# Antibody mutations against an ArnR1-like winged helix-turn-helix protein

The target was an ArnR1-like winged helix-turn-helix domain-containing protein from Metallosphaera.

Target sequence: MKSRRTSIEIVADILEVVSSGSGSKSSVMKNANLSEGLAGKYLDILRSKGLIDYVEGSYKLTEKGRQMLANFREIRKLELRLNELLNSTISQLS

Starting Fv, numbered sequentially along each chain: VH: QVQLKESGPGLVAPSQSLSITCTVSGFVLTSYNDNWIRQPPGKGLEWLGMIESDGSTTYNSALKSRLSITKDNSKSQVFLKMNSLQTDDTARYYCARVVAGLFFRHEFVYWGQGTLVTVSA VL: DIQMTQTTSSLSASLGDRVTISCRASHDIFGELNWYQQKPDGTLKLLIYYADYLMSGVPSRFSGSGSGTDYSLTISNLEQEDVATYFCQQGKSSPVTFGGGTKLEIK

This is the structural model for those sequences.
């Protein structure tokens, strides 16, 4: 069973795929592991929010989309740093 | 700090079953997924499967028919069972923990020291 | 399944050298690439996650790079404690898979 993803995780996965130059709907379906209906839903949302544009037959990140992807990448880093800090601090109490 | 330690049988005869226990100590503040990974002598690492906080399991399909991963949260223990052992199942067996957060993750942050299991007649 | 290849299985270098260990994925893994150090006693440690983010406590002489299918680990200013086997690992799809490892020795 594939692990369940939140909407935020799906958005991050789509932005990664589009950022790599694989911005066709079929590439998003394959590389973000989405059904056709779900891929269409998220691509429409992301386009309506100004995070991606449809250019010359494929989706491309906008400047806003690139910034959001950069933020997701930083969040991944900060999550592990937070975990490390929490564990080191709590271990001093035991 | 989170520590993992594997405890296993050492030597097992072919066709028998393997049972290994991973005991986790330390204070746990986050969600996590626990994983089993093995390494045959002189070879690379092979992921066997994982168990999530809610008990959901995922197995390497190449080995799925022989594997069972379970846990006992009250004892902070994760268990690996592998059936029908053969000599090529000889390996060091590791448990490893993924720290879960907003994103589902696959980096193994905490490792046990590994326990050697030898399958020999 | 995504296959991970480390074509160099063994590498010898001198103290102070800069070494680069390569890792190639059979499919685009979109930066979901981790690096591990295995010491001779068998202990494993996560060094770098998501291609280039250094774990806390890992010396800054370690760095990661790459995208798509091609990734590398660089150790600058090699030290004796860096004697280990280095594994890459993809986290993009199940099953999780590792490279075959690169054993680093100091001559």
């Amino acid at each position: 069973m594939k692990s369940r993803r939140t909407s935020i995780e799906i958005v991050a996965d789509i932005l990664e795929v589009v950022s790599s130059g694989s911005g066709s709907k079929s590439s998003v379906m394959k590389n973000a592991n989405l059904s056709e209906g779900l891929a269409g839903k998220y691509l429409d949302i992301l386009r309506s929010k100004g995070l991606i544009d449809y250019v010359e037959g494929s989706y491309k990140l906008t400047e806003k989309g690139r910034q959001m992807l950069a933020n997701f990448r930083e969040i991944r880093k900060l999550e592990l740093r937070l975990n490390e800090l929490l564990n080191s601090t709590i271990s001093q109490l035991s | 700090q989170v520590q993992l330690k594997e405890s296993g049988p050492g030597l097992v005869a072919p066709s028998q079953s393997l049972s290994i226990t991973c005991t986790v100590s330390g204070f746990v503040l986050t969600s996590y997924n626990d994983n089993w990974i093995r390494q045959p002598p002189g070879k690379g690492l092979e992921w066997l499967g994982m168990i999530e906080s809610d008990g959901s399991t995922t197995y390497n399909s190449a080995l799925k028919s022989r594997l069972s991963i379970t846990k006992d949260n009250s004892k902070s223990q994760v268990f690996l069972k592998m059936n029908s052992l053969q000599t090529d199942d000889t390996a060091r067996y590791y448990c490893a923990r993924v720290v879960a957060g907003l994103f589902f993750r696959h980096e193994f942050v905490y490792w046990g020291q590994g326990t050697l299991v030898t399958v020999s007649a | 399944d995504i296959q991970m290849t480390q074509t160099t299985s063994s590498l010898s270098a001198s103290l102070g050298d800069r070494v680069t260990i390569s890792c190639r994925a059979s499919h685009d893994i979109f930066g979901e690439l981790n690096w591990y150090q295995q010491k001779p006693d068998g202990t494993l440690k996560l060094l770098i996650y998501y291609a280039d983010y250094l774990m806390s406590g890992v010396p800054s002489r370690f760095s990661g790079s790459g995208s798509g299918t091609d990734y590398s680990l660089t150790i600058s200013n090699l030290e004796q404690e860096d004697v280990a086997t280095y594994f890459c690992q993809q986290g993009k799809s199940s099953p999780v898979t590792f490279g075959g490892g690169t054993k680093l020795e100091i001559k």

All structures and binding effects here are model predictions, not experimental findings.

## 1. Light F30→D

Light F30→D was predicted to bind far more weakly than the reference, initially the starting design. The CDR-L1 phenylalanine had rested against target E16, V17, S20 and N31, and the candidate could not be docked reliably. Aspartate probably covered too little of this patch and was repelled by E16.

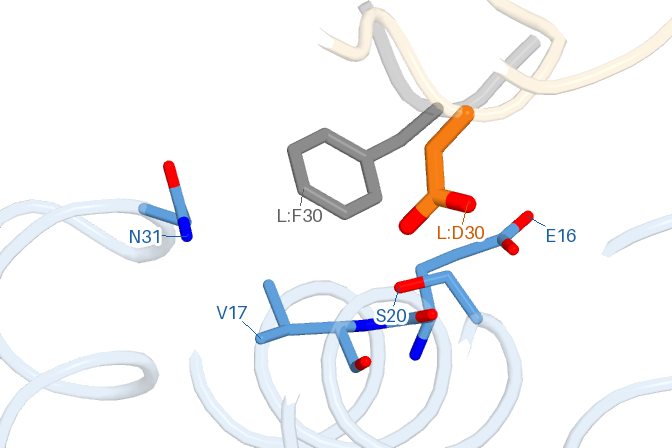
Light F30→D overlaid on the reference pose near target E16, V17, S20 and N31, with the old side chain gray, the new one orange and target residues blue. The close-ups each come from a single predicted structure, whose polar contacts are dashed; the text goes by what most predictions agree on, which may be fewer bonds.

## 2. Heavy Y110→F

For heavy Y110→F, predicted binding moved downward. The CDR-H3 tyrosine had hydrogen-bonded to target N83 and N87, whereas phenylalanine only grazed N87. Losing the hydroxyl likely cost more than new packing elsewhere repaid.

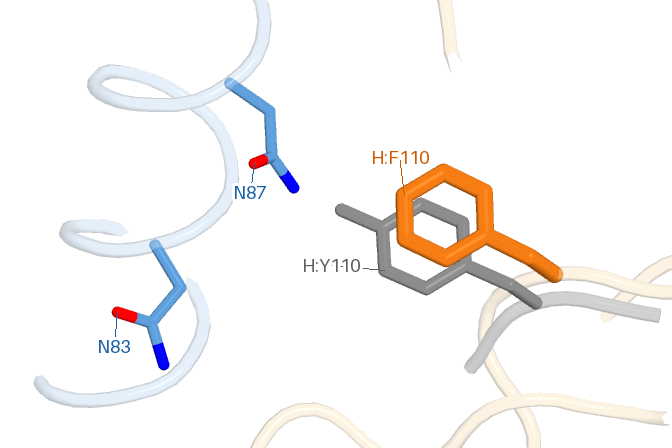
Heavy Y110→F with target N83 and N87.

## 3. Heavy G101→H and L102→K

Modelling heavy G101→H with L102→K suggested far poorer binding. In CDR-H3, G101 had brushed target E79, while L102 packed against I8 and bonded to E79 through its backbone. The candidate's placement was uncertain. Crowding at 101 or a charge beside I8 could have been responsible.

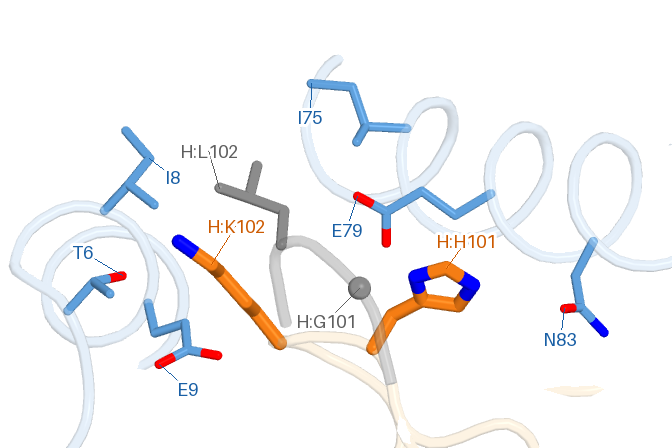
Heavy G101→H and L102→K with target I8, I75 and E79.

## 4. Light Y53→R

Light Y53→R worsened predicted affinity. The CDR-L2 tyrosine had lain against target K77, and no dependable pose emerged with arginine. Repulsion from K77 and nearby R73 was a plausible cause.

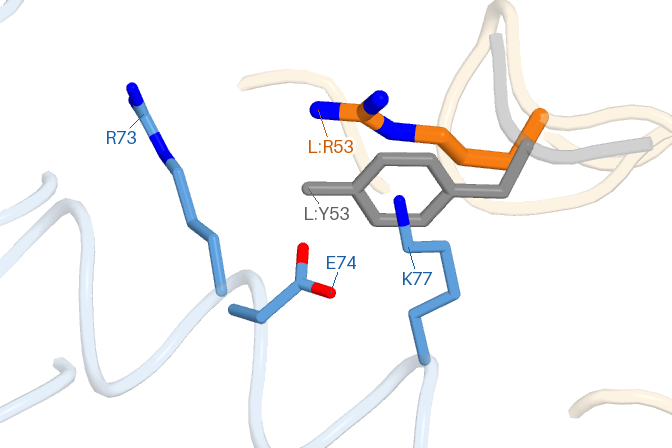
Light Y53→R with target R73, E74 and K77.

## 5. Heavy F103→Y and E107→I

Heavy F103→Y with E107→I gave far weaker predicted binding than the reference. In CDR-H3, F103 had nestled against target F72, I75 and R76, and E107 against L80. A buried hydroxyl or the lost acid may have hurt, but the unreliable pose left the cause open.

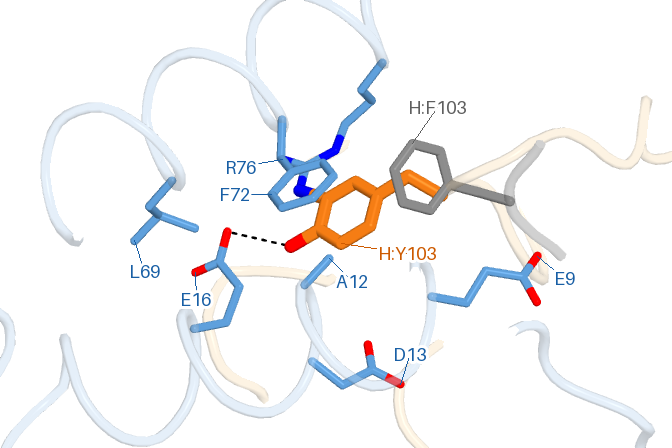
Heavy F103→Y with target E9, A12, F72 and R76.

## 6. Heavy E107→W

With heavy E107→W, the predicted change in binding was downward. Tryptophan kept the contact with target L80, but heavy R105 lost its salt bridge to target E79 and its hydrogen bond to the R76 backbone. Heavy F104 also lost its bond to target E9, suggesting that the bulky ring disturbed CDR-H3.

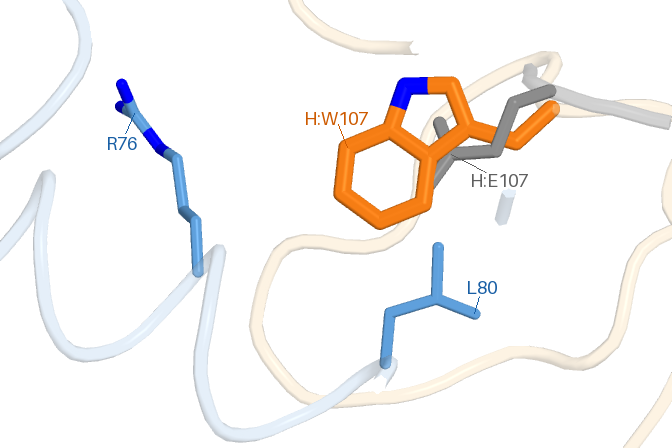
Heavy E107→W with target R76 and L80.

## 7. Heavy F27→L

Modelling heavy F27→L suggested essentially unchanged binding, and the reference was kept. Both side chains at this CDR-H1 position packed against target I90, so an aromatic ring appeared unnecessary.

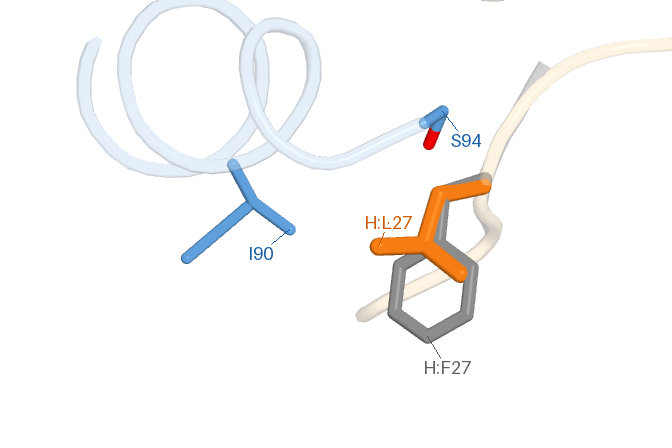
Heavy F27→L with target I90 and S94.

## 8. Heavy S56→Y

Heavy S56→Y improved predicted affinity, and the candidate became the reference. The CDR-H2 serine had made no lasting contact. Tyrosine lay against target R4, which also gained salt bridges to heavy E52 and D54. The ring may have held the arginine beside these acids, outweighing light F30's lost contact with target E16.

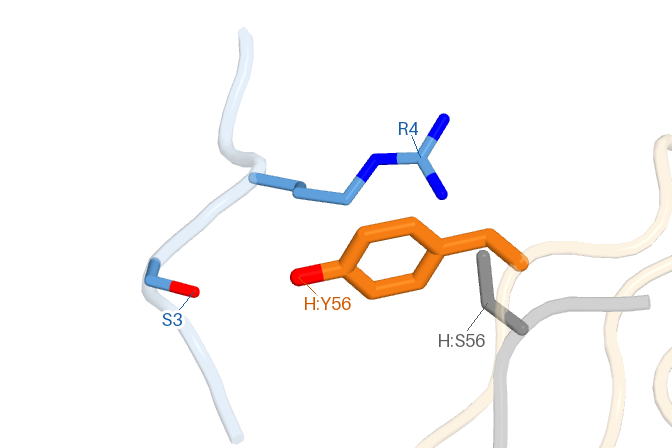
Heavy S56→Y with target S3 and R4.

## 9. Light K92→N and S94→T

Light K92→N with S94→T was predicted to bind on par with the reference and was not retained. In CDR-L3, K92 had hydrogen-bonded to the target N31 backbone while sitting near the like-charged K2. N92 instead bonded backbone to backbone with target M1, and T94 lost the serine's contact with M1. These exchanges may have cancelled out.

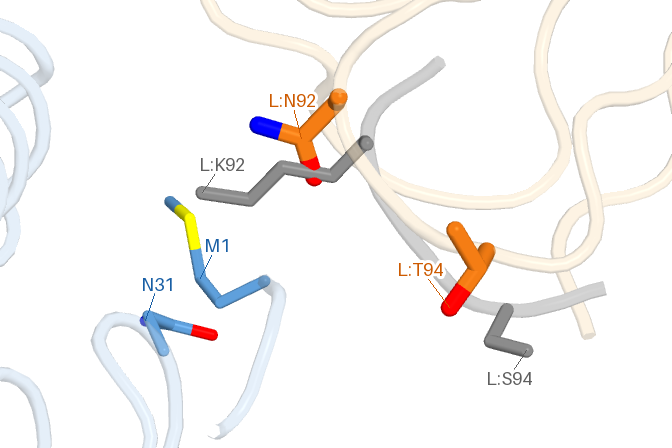
Light K92→N and S94→T with target M1 and N31.

## 10. Heavy F104→Q

Heavy F104→Q moved predicted binding upward and was carried into the reference. The backbone bond from this CDR-H3 position to target E9 persisted, and glutamine added hydrogen bonds to the backbone of target S3 and R4. Its amide plausibly suited the exposed N-terminal loop.

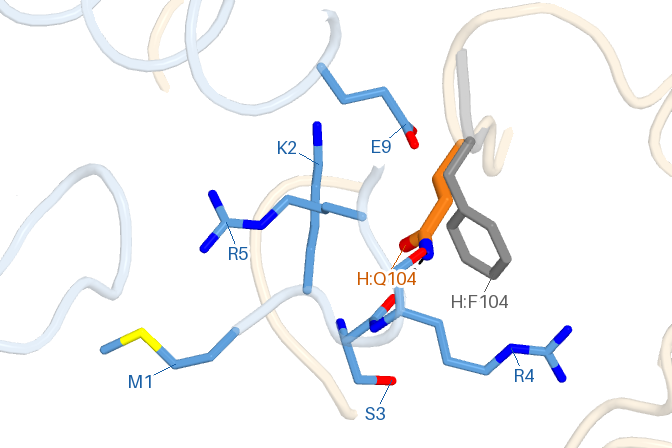
Heavy F104→Q with target S3, R4 and E9.

## 11. Light Y49→E

Modelling light Y49→E suggested far poorer binding. This framework tyrosine had packed against target K77 and L80. Glutamate still touched L80 and formed a salt bridge with R76, but left K77, while heavy V99 and R105 lost contact with L80. The ion pair apparently could not replace that packing.

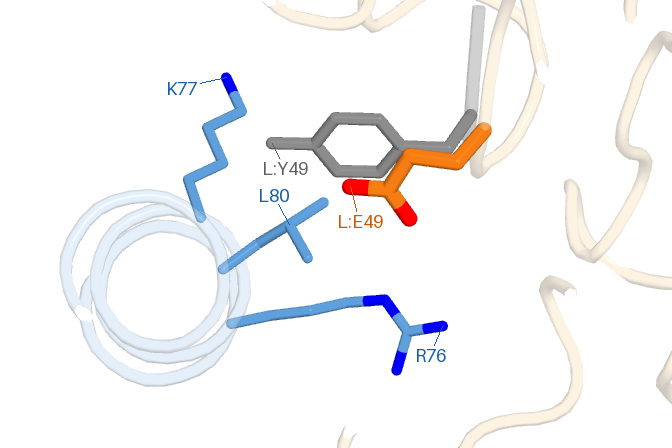
Light Y49→E with target R76, K77 and L80.

## 12. Light F30→E

Light F30→E greatly worsened predicted affinity. Contacts with target V17, S20 and N31 gave way to an approach to the like-charged E16, and distant heavy-chain contacts with target L80 and N83 were lost. As with aspartate, an acid seemed ill-suited to this patch.

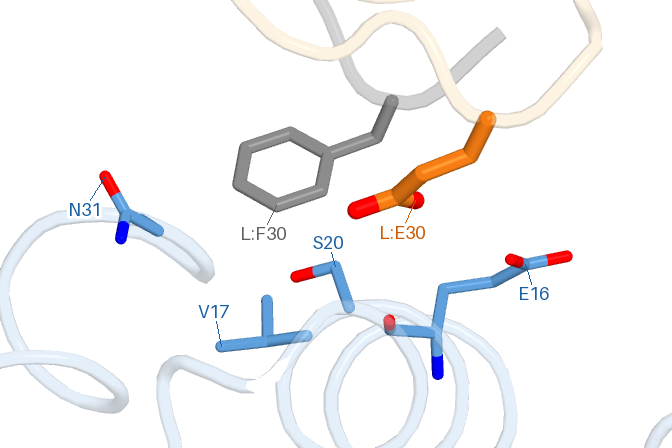
Light F30→E with target E16, V17, S20 and N31.

## 13. Heavy G101→R and light F30→H

Heavy G101→R with light F30→H was predicted to bind far more weakly than the reference. R101 gained a backbone bond to target E79 and contact with N83, but heavy L102 and F103 lost target I8 and A12, respectively. Light H30 only skimmed target E16, V17 and S20. Poorer nonpolar packing in either chain could have explained the decline.

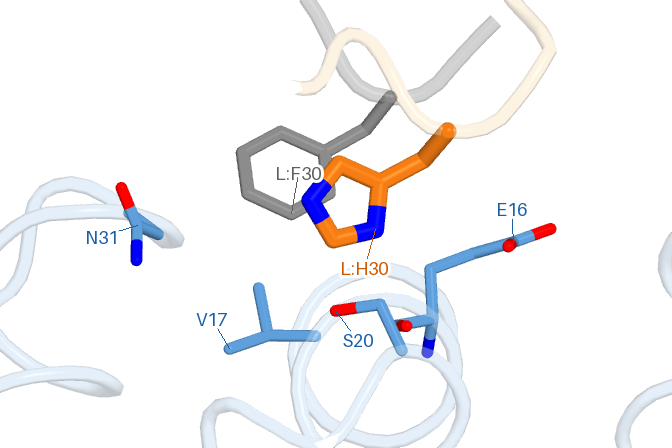
Light F30→H with target E16, V17, S20 and N31.

## 14. Light E32→N and Y53→E

For light E32→N with Y53→E, predicted binding moved upward, and both entered the reference. In CDR-L1, E32 had paired with target K2 but lay near the acidic D13; asparagine removed that repulsion and hydrogen-bonded to E16. Light E53 kept the contact with target K77, added R73 and formed salt bridges with both. Better charge matching was the likely explanation, although neither mutation was tested alone.

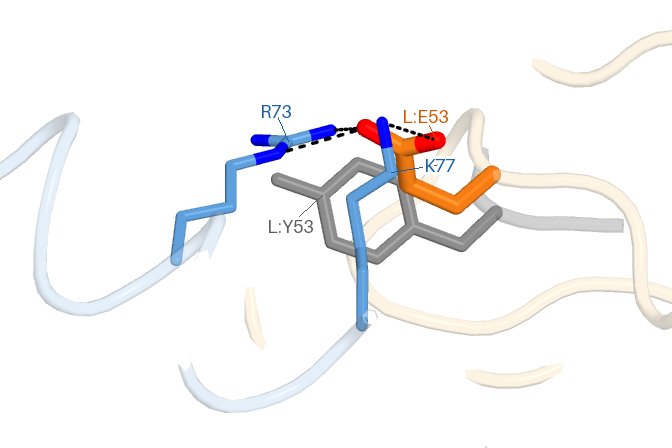
Light Y53→E with target R73 and K77.

## 15. Heavy Q104→F

Modelling the reversion heavy Q104→F suggested unchanged binding, so glutamine stayed. Both residues touched target K2 and kept the backbone bond to E9, and phenylalanine also reached M1. Glutamine's bonds to target S3 and R4 were already absent from this reference, which may explain why its earlier advantage had faded.

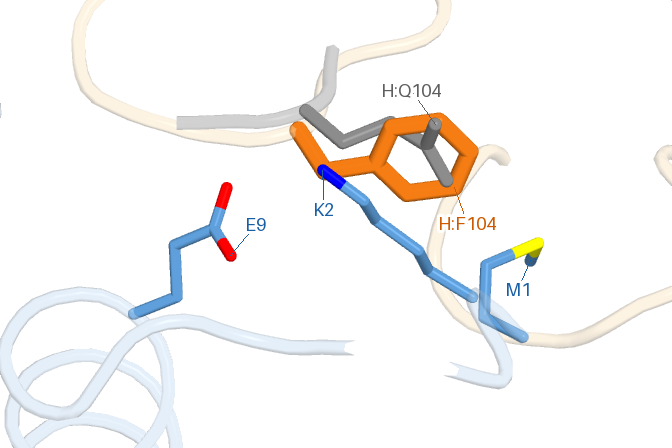
Heavy Q104→F with target M1, K2 and E9.

## 16. Heavy V99→I

Heavy V99→I maintained predicted affinity and was not adopted. Either CDR-H3 residue packed against target L80 and N83 and bonded to R76 through the backbone. Heavy Y32 lost its bonds to target N83 and N87, perhaps offset by heavy L29 reaching L86.

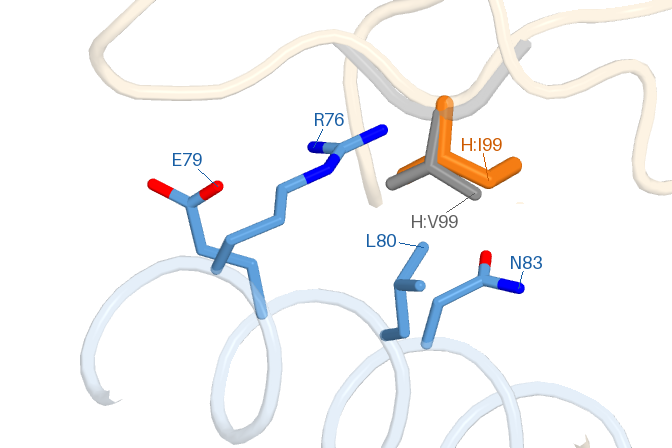
Heavy V99→I with target R76, L80 and N83.

## 17. Heavy V28→L

Heavy V28→L was predicted to bind on par with the reference, which was kept. In CDR-H1, leucine preserved contact with target L86 and I90 and the backbone bond to N87, but no longer packed against N87. The larger side chain offered no evident benefit.

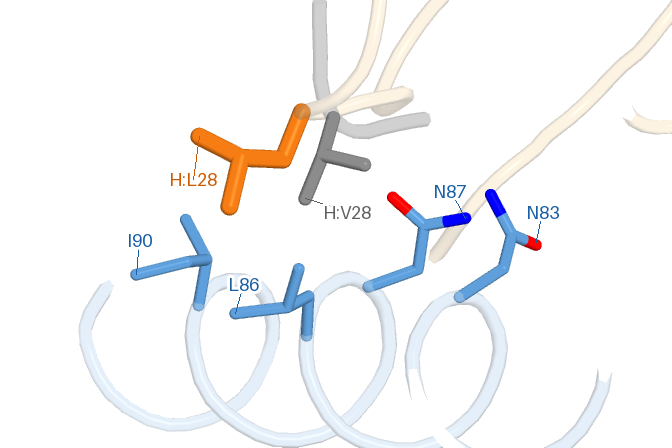
Heavy V28→L with target L86, N87 and I90.

## 18. Light Y50→F and D52→Y

Light Y50→F with D52→Y left predicted binding about level, and neither was retained. In CDR-L2, F50 reproduced the tyrosine's backbone bond to target R73 and its packing against R73 and R76. Y52 replaced a salt bridge to R73 with a hydrogen bond, an exchange that seemed tolerated in this pair.

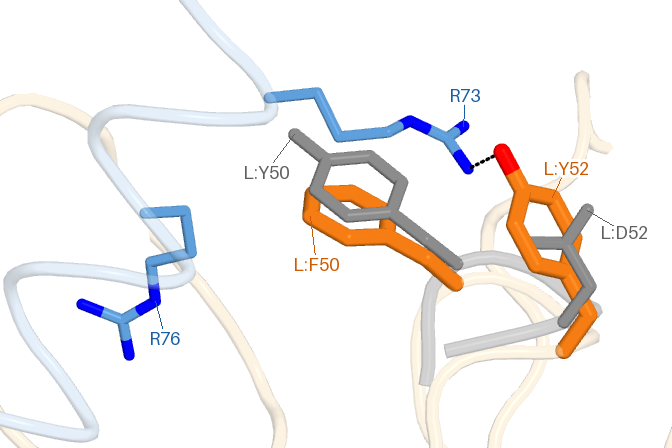
Light Y50→F and D52→Y with target R73 and R76.

## Best design and target preferences

The best design was candidate 14, carrying heavy S56→Y and F104→Q and light E32→N and Y53→E. Its interface was modelled confidently, and its predicted binding far exceeded that of the starting design.

Final sequence: VH: QVQLKESGPGLVAPSQSLSITCTVSGFVLTSYNDNWIRQPPGKGLEWLGMIESDGYTTYNSALKSRLSITKDNSKSQVFLKMNSLQTDDTARYYCARVVAGLFQRHEFVYWGQGTLVTVSA VL: DIQMTQTTSSLSASLGDRVTISCRASHDIFGNLNWYQQKPDGTLKLLIYYADELMSGVPSRFSGSGSGTDYSLTISNLEQEDVATYFCQQGKSSPVTFGGGTKLEIK

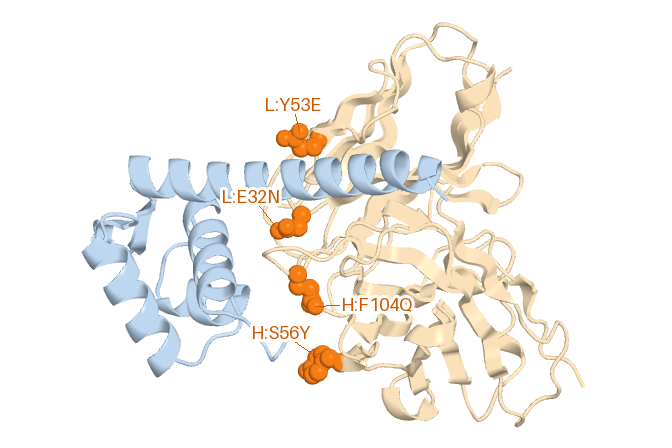
The final complex, with the target pale blue, the binder pale orange and side chains differing from the start as orange spheres.

The predictions favored aromatic packing by light F30 on target E16, V17, S20 and N31, and by light Y49 on K77 and L80. They also favored heavy Y110, whose hydroxyl could bond to target N83 and N87. Heavy L102 and F103 covered the nonpolar patch around target I8, A12, F72 and I75, although both were changed only alongside other mutations.

Basic target residues were best met by acids and rings: heavy Y56, E52 and D54 at R4, heavy E107 at R76, and light E53 at R73 and K77. Light E53 was favored together with a neutral light N32 near target D13 and E16. Heavy 27, 28 and 99 tolerated conservative hydrophobic swaps, and heavy 104 accepted glutamine or phenylalanine in the best design.

The predictions argued against acids at light 30 or 49, arginine at light 53, tryptophan at heavy 107 and removal of the heavy Y110 hydroxyl. Both paired changes that enlarged heavy G101 also fared far worse.